# Side-chain changes in a nanobody against a rhodanese-related sulfurtransferase

## The starting design and how it sat

The starting design was a 121-residue nanobody (VHH), modelled against a largely β-strand surface of a rhodanese-related sulfurtransferase from Bacteroidota. All structures and binding outcomes here were predicted by computer, and none was measured.

Target sequence, possibly one domain of the protein: MEIIKWLENWFSSHCNGDWEHENPLIIQSTSNPGWSIIINLSETYLQDLNIEYFLIETSETEWYGYSIKNEQFKAAGDPTKLHFLLELFKKIVEDNS

Starting nanobody: EVQLVESGGGLVQPGGSLRLSCAASGFLSGMFVRIGWVRRAPGKGEELVAYIIPFFDITDYADSVKGRFTISADISKNTAYLQMNSLRVEDTAVYYCAKGYLRKGGDYDHWGQGTLVTVSS

Predicted starting complex, target first:
């Protein structure tokens, strides 16, 4: 399944008239340059999951990091990492289902 | 260009407290950056005292200050803080705020002017 379609399905499966008002999904470009991703996990299967901050820097231009704390998936990476970070989220979701 | 301005230094007695501030010009929001406090005492090299990665809420401290100093950031104000409690004479130094890439991957690339902290009776 294409990652954008998967993300649409994940988000829509949690929408109930209330959840989506309190739980925005945010993808932004950053001035590093890079990407940041914040996905709220409250009232999902993942709300109690904790993943300590993980960072990989292969070079000054090849890097990413993520964590799950306080009911939020937070990730950041260099400009080529948007697809990879979304696949990472999908893997976390699938591994904890 | 990013500019960093420190404030809050001064003269304090042993056991006292100070709060240092580092105001950044407009670029911390939405950035994956590391902000650190580095101190230099006369005749000594640089010591990384603490750092924060605001996006991830990650902090770390030098052993020499752990339990006494607390680093924090207010991203909405583009400001980082260093709360220094239980100050000792050996904490006397010029304290610099710095911004850069990740701790492992590089040097700090922007520095403030420094603020002097003197701990003496």

Residues are numbered sequentially along each chain, without an antibody numbering scheme.

In the binder's CDR2 loop, Phe55 lay against target Ser36, Ile38, Lys74 and Ala75 and made a backbone hydrogen bond to Lys74. Its neighbour Phe56 rested on target Tyr53, Gly65, Tyr66 and Lys74. Binder Asp57 formed a salt bridge with that same lysine, and binder Ile58 touched target Tyr53. From CDR1, Phe32 met target Trp63 and Ala76 and made a backbone hydrogen bond to target Asn32. From CDR3, Leu102 leaned on target Leu55.

Each step altered the best design so far, called the incumbent, and was judged against it.

## Step 1: Phe56Val

Changing binder Phe56 to valine reduced predicted binding. The ring had spanned target Tyr53, Gly65, Tyr66 and Lys74, whereas the variant could not be placed with confidence. Valine is hydrophobic but short, and probably could not cover the same surface. The starting design remained the incumbent.

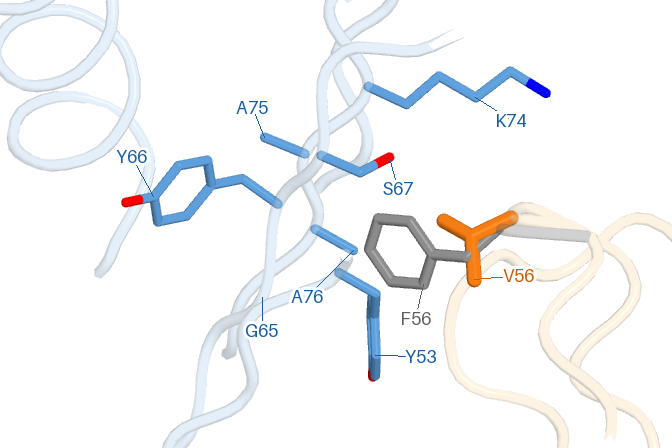
Phe56Val laid onto the earlier pose, with the old side chain gray, the new one orange, and target residues including Tyr53, Gly65 and Tyr66 blue. The close-ups each come from a single predicted structure, whose polar contacts are dashed; the text counts only contacts that most of the models share.

## Step 2: Phe55Lys

Predicted binding was reduced by Phe55Lys, and the change was dropped. The binder's phenylalanine had covered target Ser36, Ile38, Lys74 and Ala75. No reliable pose emerged for the variant, but a flexible, positively charged chain was plausibly a poor substitute for a ring lying beside an isoleucine and another lysine.

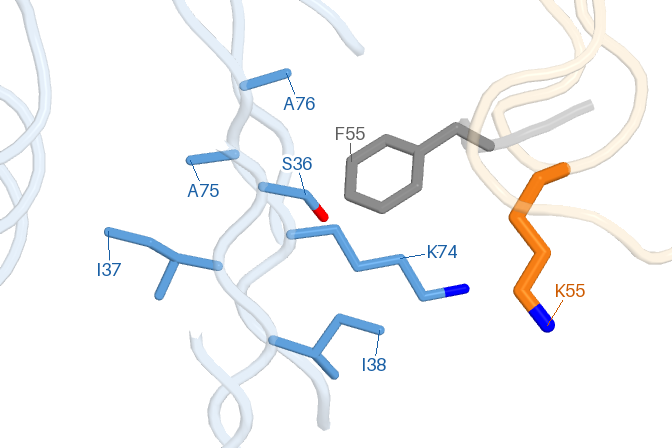
Phe55Lys beside target Ser36, Ile38, Lys74 and Ala75.

## Step 3: Phe56Asn

Phe56Asn reduced predicted binding, so the incumbent stood. The variant's position on the target was uncertain. Asparagine has a flat amide group, but it is small and polar, and likely could not replace the ring's broad contact around target Tyr53 and Tyr66.

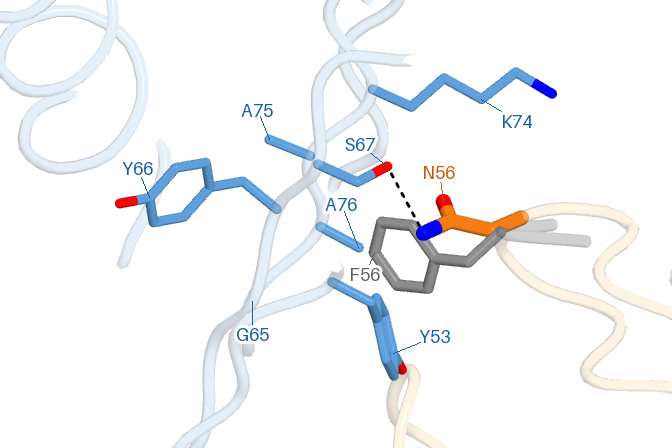
Phe56Asn among target Tyr53, Gly65, Tyr66 and Lys74.

## Step 4: Phe56Asp

With Phe56Asp, predicted binding was reduced, and phenylalanine stayed. An aspartate might in principle pair with target Lys74, which the ring had touched, but there was no dependable pose to support such a pairing. Lost nonpolar contact and the cost of stripping water from a carboxylate were likely explanations.

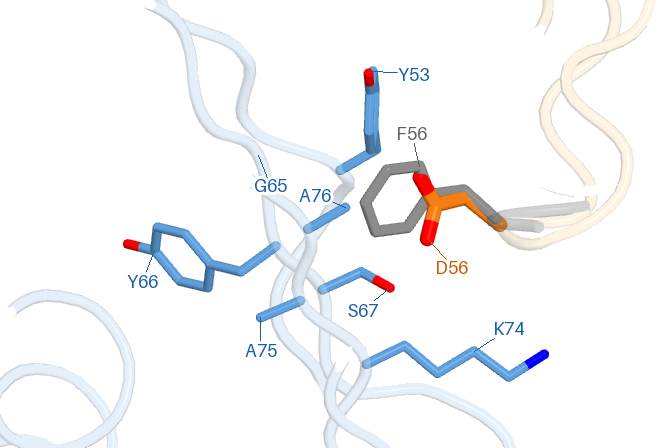
Phe56Asp laid onto the earlier pose, with target Tyr53, Gly65, Tyr66 and Lys74.

## Step 5: Gly105Leu

Gly105Leu, in the binder's CDR3, left predicted binding essentially unchanged. Neither glycine nor leucine made lasting contact with the target, so the added hydrophobic bulk apparently had no partner. The change was not carried forward.

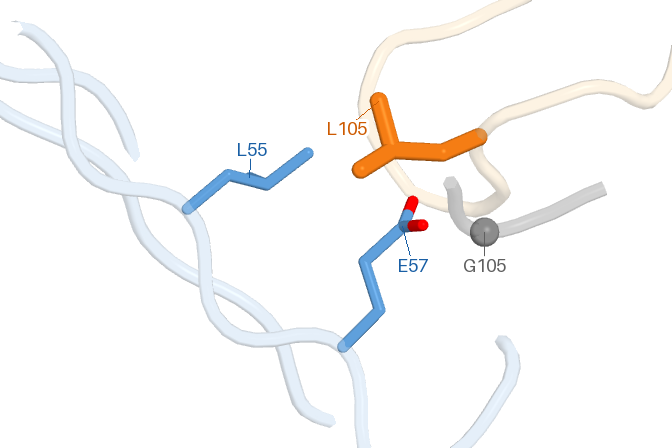
Gly105Leu with target Leu55 and Glu57, the old binder laid onto the new pose.

## Step 6: Phe56Ile

The Phe56Ile change reduced predicted binding and was set aside. In place of the ring's defined seat over target Gly65 and Tyr66, there was no trustworthy pose. Together with valine, isoleucine suggested that hydrophobicity alone was insufficient here, and that the reach or flatness of the ring mattered.

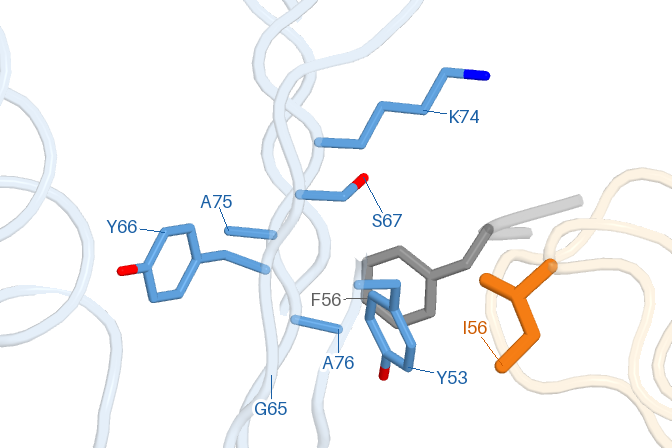
Phe56Ile near target Tyr53, Gly65, Tyr66 and Lys74.

## Step 7: Tyr101Arg

Tyr101Arg, in the binder's CDR3, improved predicted binding. The tyrosine had only grazed target Asn32. Arginine formed salt bridges with target Glu57 and Glu60 and also lay against Glu60. Its long, positively charged side chain suited this acidic patch, and the new pairing apparently outweighed the loss of contact between binder Phe32 and target Trp63. This variant became the incumbent.

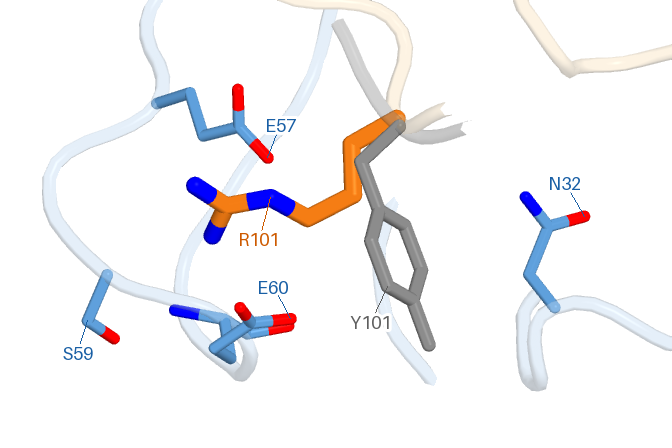
Tyr101Arg with target Asn32, Glu57, Ser59 and Glu60.

## Step 8: Phe32Arg

In the binder's CDR1, Phe32Arg greatly reduced predicted binding. The incumbent's phenylalanine had touched target Thr30, Asn32 and Ser36, with a backbone hydrogen bond to Asn32. The variant could not be positioned reliably and was discarded. Those target neighbours were all uncharged, so they may have offered little compensation for confining a charge at the interface.

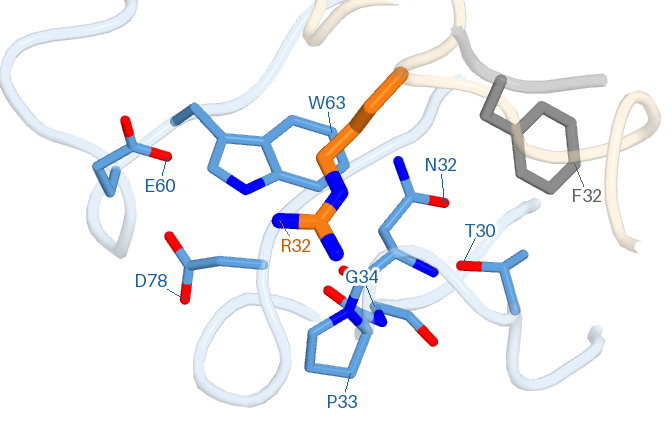
Phe32Arg laid onto the earlier pose, with target residues including Thr30, Asn32, Trp63 and Asp78.

## Step 9: Ile58Val

Predicted binding improved with Ile58Val in the binder's CDR2. Both side chains rested against target Tyr53, so the contacts did not explain the gain. Valine is one carbon smaller and may simply have fitted more easily. It joined Arg101 in the new incumbent.

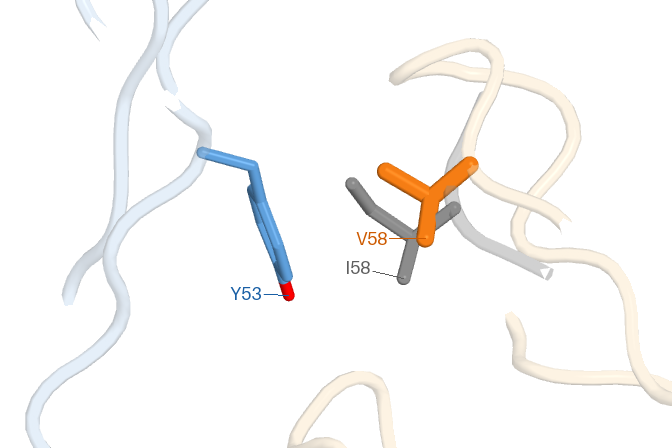
Ile58Val next to target Tyr53.

## Step 10: Phe32Ile

Phe32Ile improved predicted binding and was carried forward. The binder's ring had been touching target Thr30 and Ser36. Isoleucine kept the Thr30 contact and the backbone hydrogen bond to target Asn32, gave up Ser36, and settled against target Asn32 and Ala76. A compact nonpolar side chain seemed to suit this spot better than either an aromatic ring or a long, charged arginine.

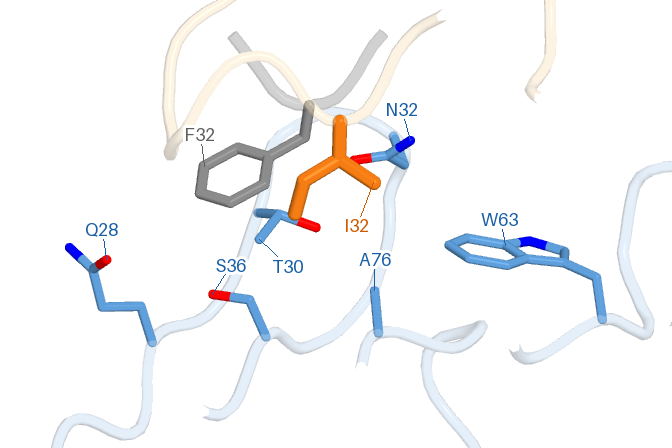
Phe32Ile among target Thr30, Asn32, Ser36 and Ala76.

## Step 11: Phe55Asn

Phe55Asn sharply reduced predicted binding. The backbone hydrogen bond to target Lys74 survived, but the ring's packing against target Ser36, Ile38, Lys74 and Ala75 disappeared, and the pose shifted. Binder Gly30 gained backbone hydrogen bonding to target Ser31, while binder Met31 took over from Ile32 in lying against target Asn32. These CDR1 contacts apparently could not make up for the missing ring, and the incumbent was retained.

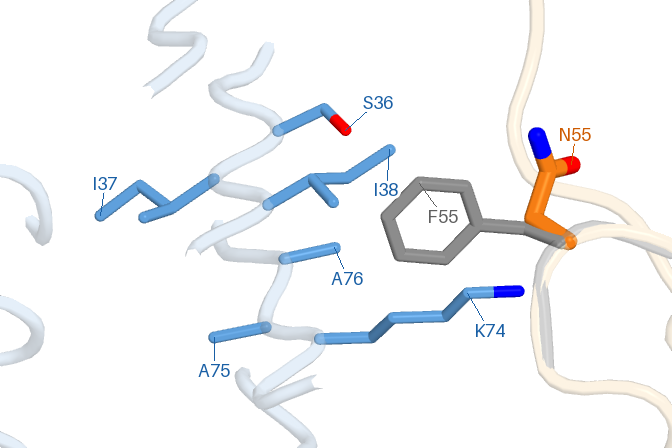
Phe55Asn with target Ser36, Ile38, Lys74 and Ala75.

## Step 12: Phe55Lys

Made this time in the current incumbent, Phe55Lys greatly reduced predicted binding. Lysine lost the ring's packing but hydrogen-bonded to target Ser36 and the backbone of target Ile37, and the backbone bond to target Lys74 persisted. Elsewhere, binder Gly30 gained backbone hydrogen bonding to target Ser31, and binder Asp57 regained its salt bridge with Lys74.

Polar groups must give up bonds to water before bonding to each other, which may be why these additions did not repay the loss of a nonpolar ring. Phe55 was kept.

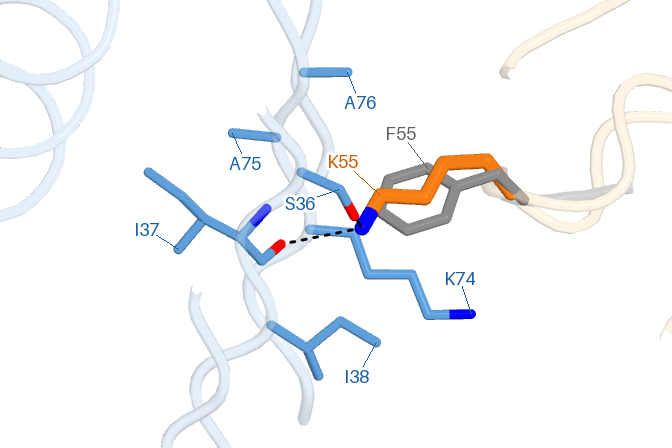
Phe55Lys alongside target Ser36, Ile37, Ile38 and Lys74.

## Step 13: Ser29Asn

Predicted binding was about the same after Ser29Asn in the binder's CDR1. Serine had touched target Thr30. Asparagine instead lay against target Gln28 and hydrogen-bonded both to it and to the backbone of the target's own Ser29, while binder Arg101 gained packing against target Glu57. The exchange seemed roughly even, and the incumbent stayed.

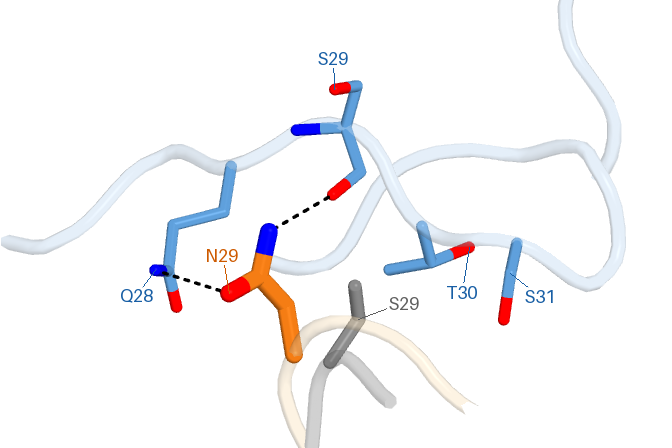
Binder Ser29Asn facing target Gln28, Ser29, Thr30 and Ser31.

## Step 14: Leu28Thr

Leu28Thr made no appreciable difference to predicted binding and was not adopted. With either residue, this CDR1 position made a backbone hydrogen bond to target Ser31. A main-chain contact can survive a change of side chain, which probably accounted for the tolerance.

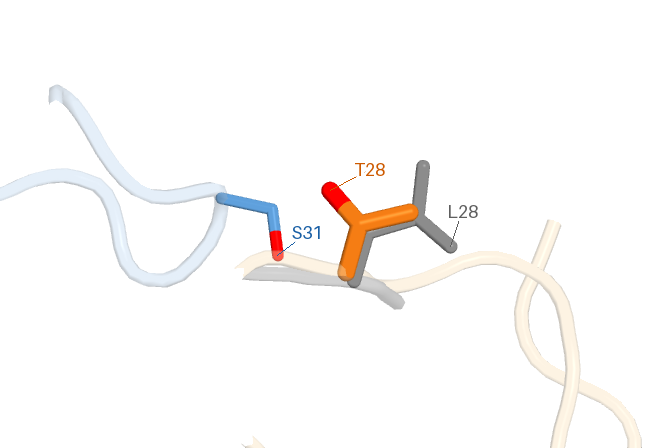
Leu28Thr beside target Ser31.

## Step 15: Leu102Met

Leu102Met left predicted binding effectively unchanged. Methionine, like the leucine it replaced in CDR3, nestled against target Leu55 and Trp63. Binder Arg101 gained packing against target Glu57, while binder Phe56 lost touch with target Ala76. The hydrophobic patch appeared to accept either of these similarly sized side chains, and leucine remained in the incumbent.

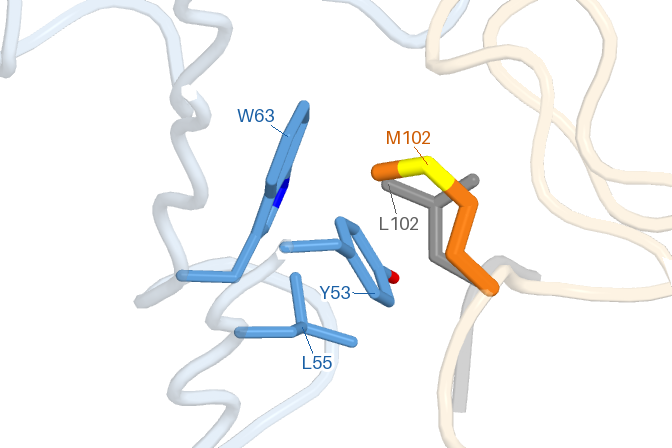
Leu102Met with target Tyr53, Leu55 and Trp63.

## Step 16: Phe56Ile

When Phe56Ile was made in the current incumbent, predicted binding was greatly reduced. The ring had reached across target Tyr53, Gly65, Tyr66, Lys74, Ala75 and Ala76, and of these isoleucine kept only Tyr53. Backbone hydrogen bonds from binder positions 56 and 57 to target Lys69 were lost too. Glycine in a strand leaves room for a flat ring to lie close to the backbone, and a branched side chain probably could not use that space over Gly65. The change was rejected.

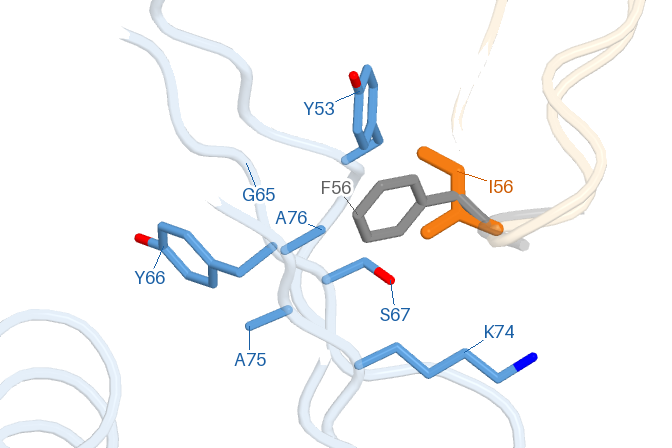
Phe56Ile with target Tyr53, Gly65, Tyr66, Lys74, Ala75 and Ala76.

## Step 17: Ser29Thr

With Ser29Thr in the binder, predicted binding held about level. Threonine touched target Thr30 just as serine had, and its extra methyl group found no new partner. The incumbent kept its serine.

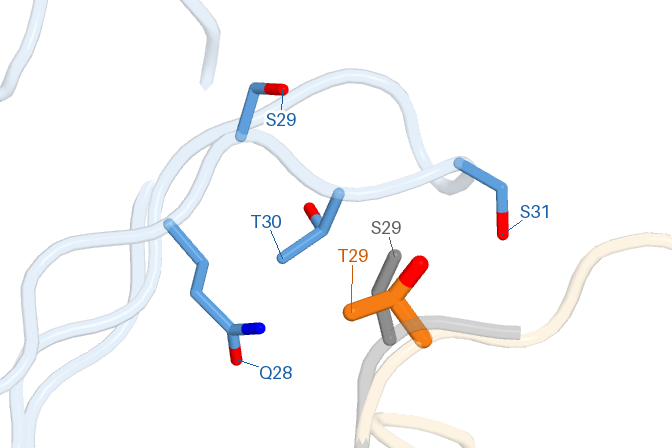
Binder Ser29Thr near target Gln28, Ser29, Thr30 and Ser31.

## The final design

The best design overall was the incumbent from step 10, carrying Tyr101Arg, Ile58Val and Phe32Ile. Its predicted binding was greatly improved over the start, and its interface was modelled with confidence.

Final nanobody: EVQLVESGGGLVQPGGSLRLSCAASGFLSGMIVRIGWVRRAPGKGEELVAYIIPFFDVTDYADSVKGRFTISADISKNTAYLQMNSLRVEDTAVYYCAKGRLRKGGDYDHWGQGTLVTVSS

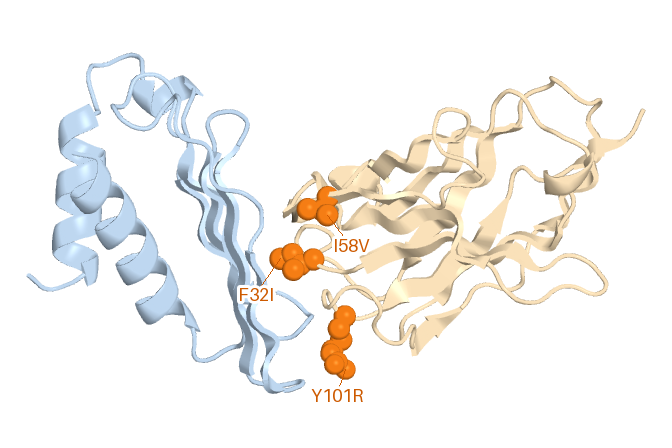
The whole final complex, with the target pale blue, the binder pale orange, and the side chains changed by Phe32Ile, Ile58Val and Tyr101Arg as orange spheres.

## What this target wanted from a binder

The predictions favored adjacent aromatic rings in CDR2, lying across the target's strands. Binder Phe55 covered the area around target Ile38 and Ala75, and binder Phe56 the area around target Tyr53, Gly65 and Tyr66. Every replacement tried at either position reduced predicted binding, though no other aromatic residue was tested.

Around this core, compact nonpolar side chains were preferred: isoleucine at binder position 32, against target Thr30, Asn32 and Ala76, and valine at binder position 58, against target Tyr53. In CDR3, the predictions favored arginine at 101, facing target Glu57 and Glu60, with binder Arg103 also pairing with Glu57. Either leucine or methionine served at binder position 102, over target Leu55 and Trp63. The changes tried at binder positions 28, 29 and 105 mattered little.

The predictions argued against polar or charged replacements for either CDR2 ring, branched aliphatic residues at binder position 56, and arginine at binder position 32. They also disfavored giving up the packing of Phe55, even when new hydrogen bonds came in exchange.